# Substitutions in a minibinder designed against RsmD

The target is the 16S rRNA (guanine(966)-N(2))-methyltransferase RsmD from Erysipelotrichaceae.

Target sequence: MRVVAGTLRSRKIEAVEGMDTRPTADKVKEAVFSRIGPYFQGGEMLDVYSGSGNIGIEAISRGMDHAWLNDMSPAAAKTIKRNVVNLKIEEQTKITQLSAEALLKACAQANKQFDLIYLDPPYAKQQNEALINQICALSLIKPDGLIIIESRKEDEFAEQISDMQLEKMAYYGITKISYYRRETIK

Starting binder sequence: MPFEVEARGRKLKKLEKIAKEIAKASEKLNLEELFEYVPKLLKKYGYDPNKTLEEGGYEIQKFPDENGNEAIKVSFKSGERIIIIKSN

All structures and binding outcomes described here are computed, and none has been measured.

## 1. Asn67 to Glu

Changing the binder's loop residue Asn67 to Glu leaves computed binding essentially unchanged. The starting design has no reliably modelled position on the target, so the original contacts are unknown. The new carboxylate lies near target Glu30, a like charge that offers no attraction. The starting design remains the baseline.

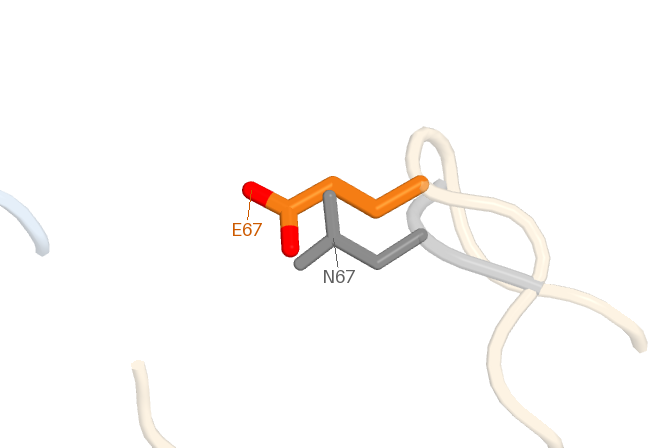
Asn67 to Glu, with the old side chain gray and the new one orange; target residues, blue in close-ups, are too distant to appear here. The close-ups each come from a single predicted structure, whose polar contacts are dashed; some don't hold up in repeat predictions, and the text doesn't count them.

## 2. Lys13 to Glu

Lys13 to Glu, in the binder's first helix, is predicted to impair binding. The substitution reverses a charge, but neither complex is modelled with enough certainty to tie the loss to a contact. Lys13 stays.

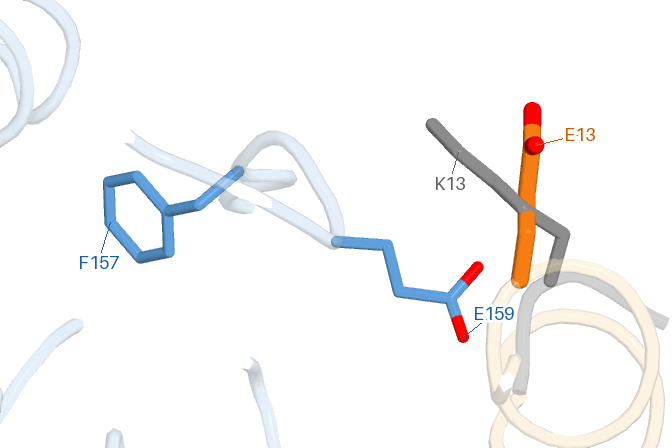
Lys13 to Glu, with target Phe157 and Glu159.

## 3. Glu6 to Trp and Glu16 to Leu

Computed binding goes down when Glu6 to Trp, in the binder's first strand, is combined with Glu16 to Leu, in its first helix. Both exchange a carboxylate for a hydrophobic group. Their effects cannot be separated, and the binder's placement remains uncertain. Neither is kept.

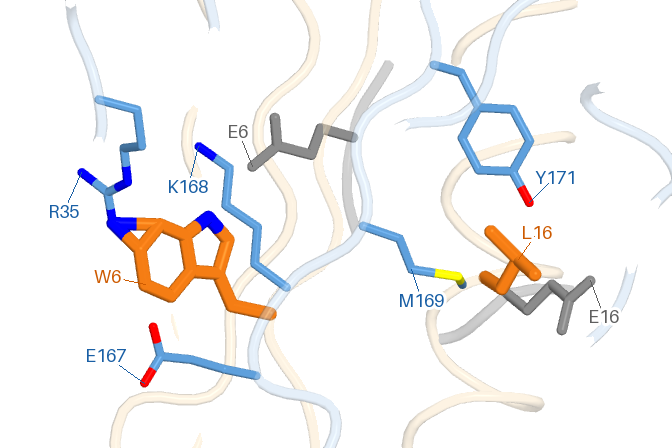
Glu6 to Trp and Glu16 to Leu, with the old binder overlaid on the new pose, beside target Arg35, Glu167, Lys168, Met169 and Tyr171.

## 4. Leu12 to Glu

Leu12 to Glu, in the binder's first helix, is expected to reduce affinity. A charge is costly to bury where a leucine might fit, although no dependable interface is available to confirm this explanation. The baseline is unchanged.

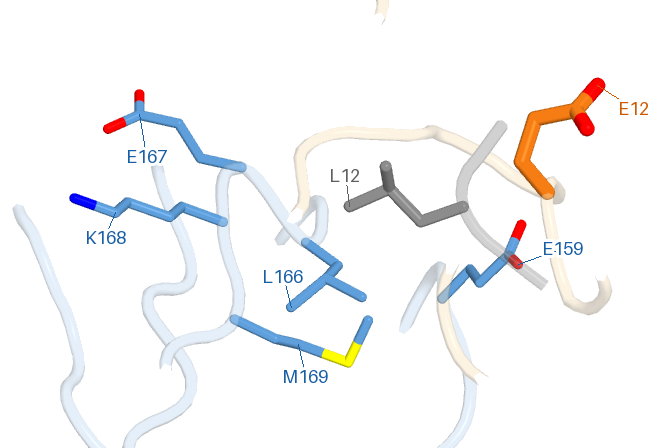
Leu12 to Glu, with target Glu159 and Leu166 through Met169.

## 5. Leu12 to Asn

With Leu12 to Asn, the binder is less likely to bind, by the model. Its contacts are again unresolved. Since a neutral polar residue and a charged one both fall short of leucine, the position may need hydrophobic character. Leu12 is retained.

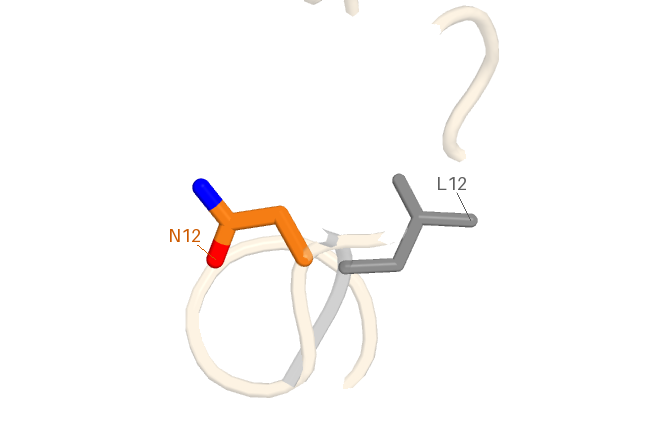
Leu12 to Asn, with the old binder overlaid on the new pose and no target residue near enough to draw.

## 6. Lys13 to His

Lys13 to His, at the adjacent helical position, lowers computed binding. Histidine is shorter than lysine and mostly neutral. Together with the glutamate variant, this suggests that lysine's charge or reach is useful, though no reliable contacts show how. The substitution is discarded.

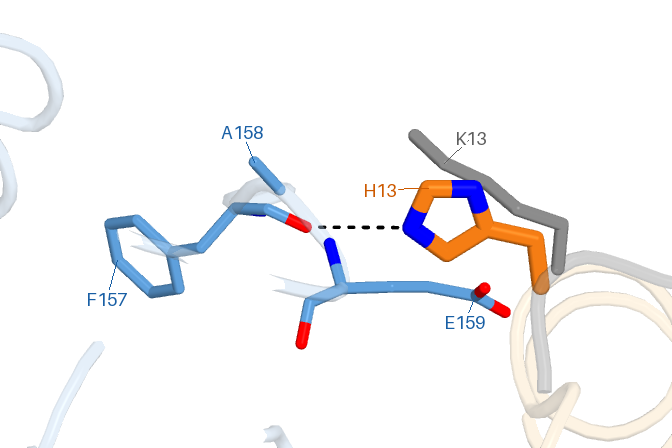
Lys13 to His, with target Phe157, Ala158 and Glu159.

## 7. Glu4 to Asp

In the binder's first strand, Glu4 to Asp is predicted to impair binding. The charge is preserved, so aspartate's shorter reach or poorer fit to strands may be responsible. The modelled complex is too uncertain to decide, and Glu4 stays.

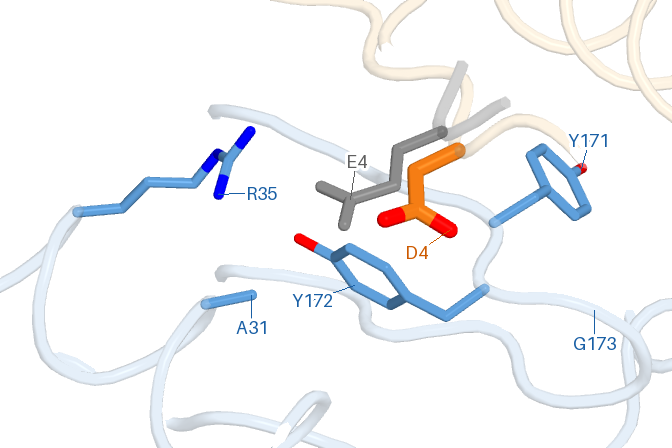
Glu4 to Asp, with target Ala31, Arg35 and Tyr171 through Gly173.

## 8. Glu6 to Asp

Glu6 to Asp, on the same strand, is expected to reduce affinity. No trustworthy contacts explain the result, but negative charge alone appears insufficient at this position. The baseline keeps its glutamate.

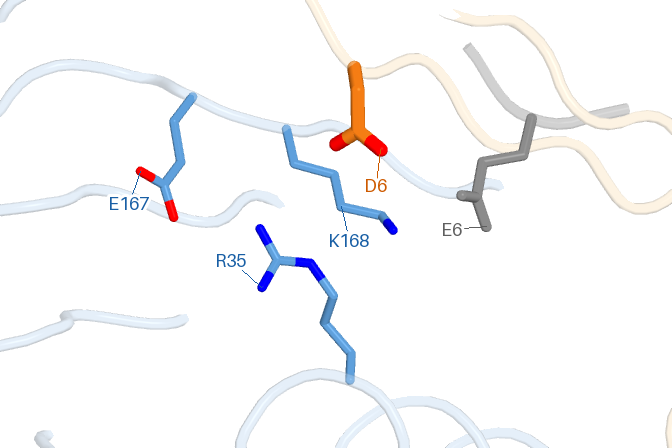
Glu6 to Asp, with the old binder overlaid on the new pose, beside target Arg35, Glu167 and Lys168.

## 9. Arg10 to Gly

Changing the binder's loop residue Arg10 to Gly makes binding less likely, by the model. Glycine removes a charged side chain and loosens the backbone. Either could matter, but the binder's placement is unresolved. Arg10 is retained.

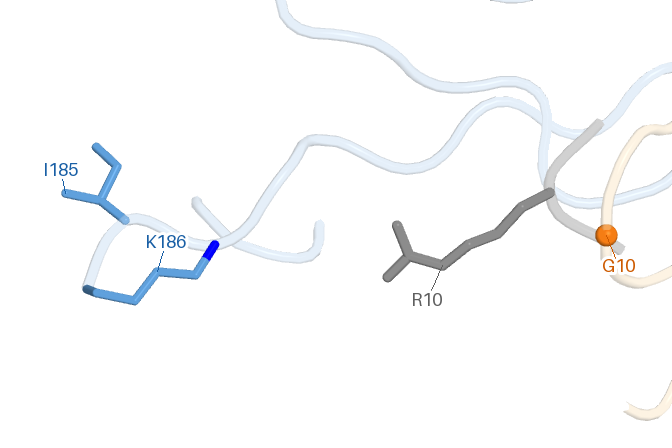
Arg10 to Gly, with target Ile185 and Lys186.

## 10. Glu6 to Lys

With Glu6 to Lys in the binder's first strand, computed binding goes down. Shortening this side chain and reversing its charge are thus both unfavorable, suggesting that length and charge each count, although reliable contacts are lacking. The starting design is still the baseline.

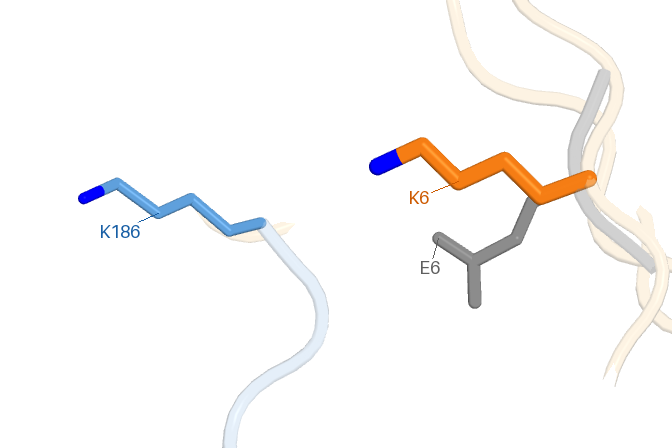
Glu6 to Lys, with the old binder overlaid on the new pose, beside target Lys186.

## 11. Lys20 to Phe

Lys20 to Phe, in the binder's first helix, is expected to enhance affinity. Unlike the baseline, this variant takes a well-defined position, with Phe20 resting against target Lys153, Glu154 and Tyr171.

A phenyl ring can pack against both a tyrosine and the aliphatic stems of charged residues, whereas a lysine here would bring positive charge toward target Lys153. The ring plausibly anchors the helix. This variant becomes the baseline.

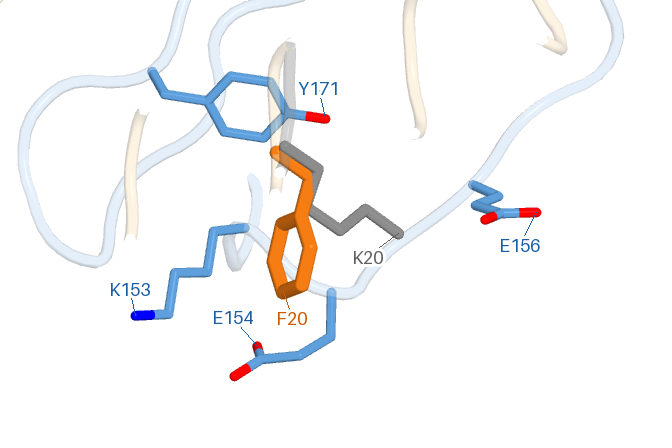
Lys20 to Phe, with target Lys153, Glu154, Glu156 and Tyr171.

## 12. Arg8 to Thr

Arg8 to Thr, in the binder's first strand, is predicted to improve binding greatly. The arginine lies against target Lys168, with its positive charge close to those of both Lys168 and Arg35. Threonine, which is neutral and well suited to strands, instead forms a hydrogen bond with Lys168.

Binder Glu6 also gains a salt bridge to that lysine, although binder Arg81 now brings a like charge near it. The large gain probably reflects relief of repulsion together with the new polar contacts. Thr8 joins Phe20 in the baseline.

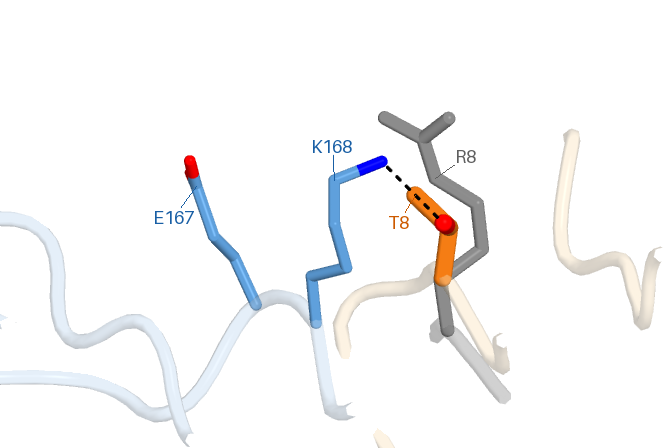
Arg8 to Thr, with target Glu167 and Lys168.

## 13. Ala7 to Trp and Arg10 to Gln

When Ala7 to Trp in the binder's first strand accompanies Arg10 to Gln in the following loop, computed binding goes down sharply. In the baseline, Ala7 pairs backbone to backbone with target Met169, and Arg10 makes a backbone hydrogen bond to target Gln165. The variant can no longer be placed reliably.

A bulky indole may keep the strands from pairing, but a contribution from Gln10 cannot be excluded. Both substitutions are dropped.

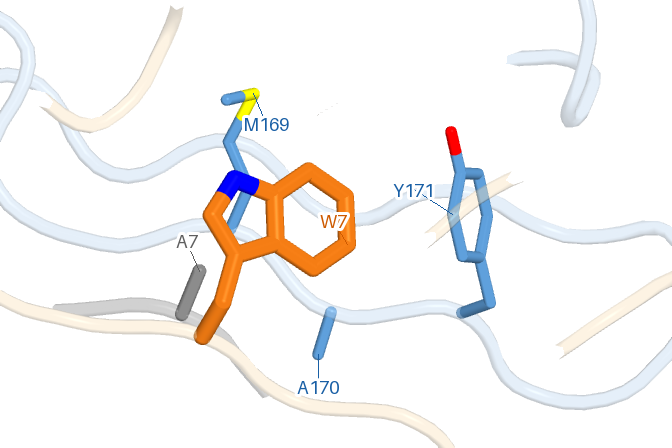
Ala7 to Trp, with target Met169, Ala170 and Tyr171.

## 14. Lys24 to Glu and Ile85 to Arg

A binder carrying Lys24 to Glu in the first helix and Ile85 to Arg in the fourth strand is more likely to bind, by the model. Lys24 has no persistent partner, whereas Glu24 forms a salt bridge with target Lys153, which loses its bridge to binder Glu27. Ile85 only grazes target Arg35, while Arg85 packs against it despite their like charges. Binder Glu4 also gains a salt bridge to Arg35.

The new pairings and packing may outweigh the repulsion, but neither substitution can be credited alone. Both enter the baseline.

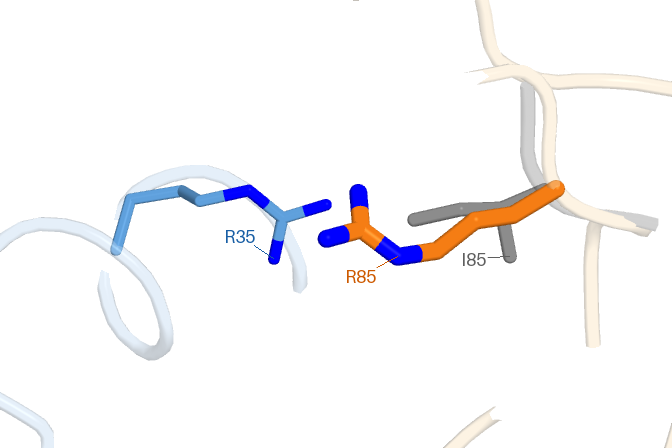
Ile85 to Arg, with target Arg35.

## 15. Ser87 to Leu

Ser87 to Leu, in the binder's C-terminal loop, raises computed binding. The serine makes no lasting contact with the target, while the leucine lies against target Tyr172, and binder Glu4 gains a hydrogen bond to the same tyrosine. Covering the aromatic ring with a larger, nonpolar side chain is a likely source of the gain. Leu87 is carried forward.

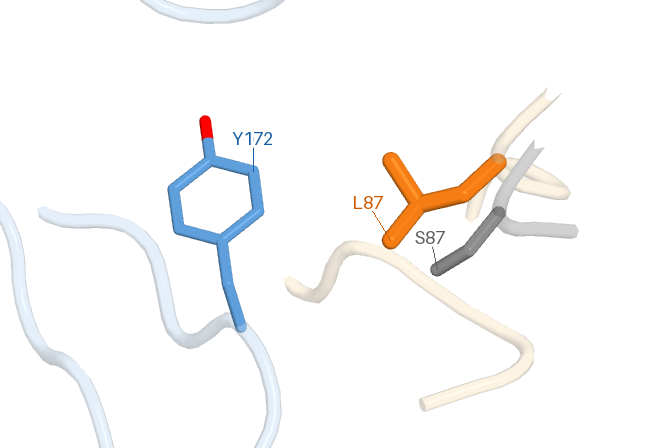
Ser87 to Leu, with target Tyr172.

## 16. Ala7 to Val and Leu12 to Asn

Together, Ala7 to Val in the binder's first strand and Leu12 to Asn in its first helix are expected to reduce affinity severely. Val7 preserves the backbone hydrogen bond with target Met169 and adds packing against it. Asn12, however, loses both the leucine's backbone hydrogen bond to target Glu159 and its packing along Leu166, Glu167, Lys168 and Met169.

Nearby, binder Glu6 and Thr8 lose their polar contacts with target Lys168, and Glu6 leaves Ala170. New packing by binder Met1, Lys11 and Phe20, on target Val28, Glu159 and Glu154 respectively, does not compensate. The contacts and variant 5 point toward the loss of Leu12, although Val7 may share responsibility. Neither substitution is kept.

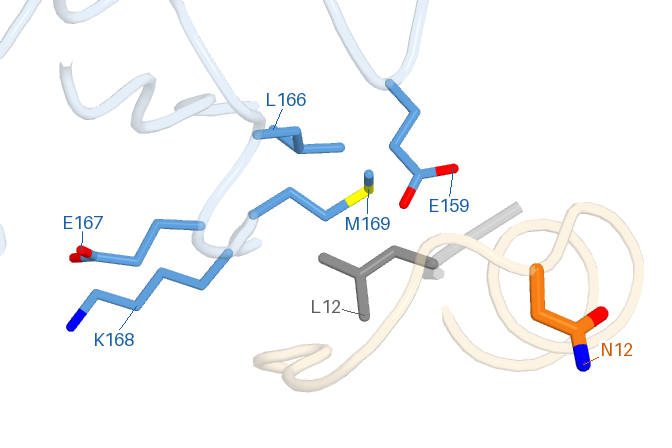
Leu12 to Asn, with target Glu159 and Leu166 through Met169.

## 17. Glu27 to Gln

Glu27 to Gln, in the binder's first helix, has no appreciable effect on predicted affinity. Both side chains merely brush target Gly173. With target Lys153 already paired to binder Glu24, the charge at position 27 appears dispensable. The baseline stands.

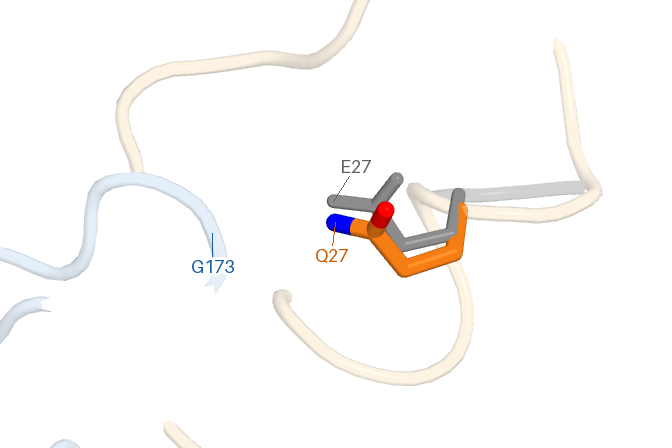
Glu27 to Gln, with target Gly173.

## The best design and what the predictions favor

Variant 15 is the best overall, combining Arg8 to Thr, Lys20 to Phe, Lys24 to Glu, Ile85 to Arg and Ser87 to Leu. Its computed binding is far better than that of the starting design, and its interface is modelled with confidence.

Final binder sequence: MPFEVEATGRKLKKLEKIAFEIAEASEKLNLEELFEYVPKLLKKYGYDPNKTLEEGGYEIQKFPDENGNEAIKVSFKSGERIIIRKLN

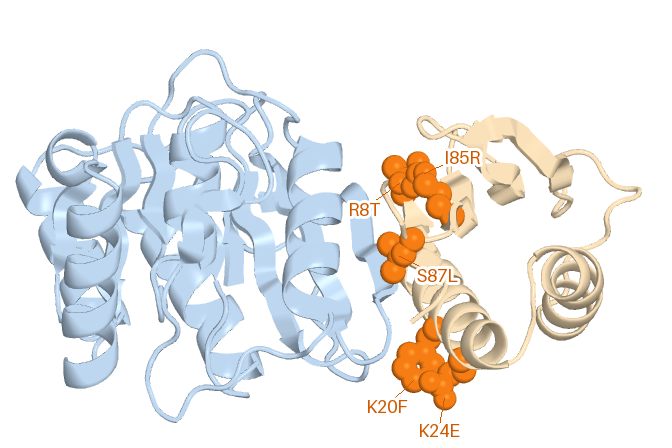
The final complex, with the target pale blue, the binder pale orange and side chains that differ from the start as orange spheres.

The predictions favor a binder that pairs with a target strand, here through backbone hydrogen bonds from binder Val5, Ala7 and Gly9 to target Tyr171, Met169 and Glu167, respectively. Alanine is the safest choice at position 7, although larger residues appear only in double substitutions.

Hydrophobic side chains are favored around this pairing: binder Leu12 along target Leu166 through Met169, Phe20 against target Tyr171 and Lys153, and Leu87 against target Tyr172.

The target's basic residues mostly favor acidic or neutral polar partners. Target Arg35 pairs with binder Glu4, Glu6 and Glu66, target Lys168 with Glu6 and Thr8, and target Lys153 with Glu24. Lysine is preferred to glutamate or histidine at binder position 13, where it hydrogen bonds to the backbone of target Phe157 and lies against Glu159.

The predictions disfavor arginine at binder position 8, polar replacements for Leu12, glycine at position 10, lysine at position 6, and shortening Glu4 or Glu6 to aspartate. Positive charge near target Arg35 and Lys168 is tolerated at binder Arg81 and Arg85, but appears best kept off the pairing strand.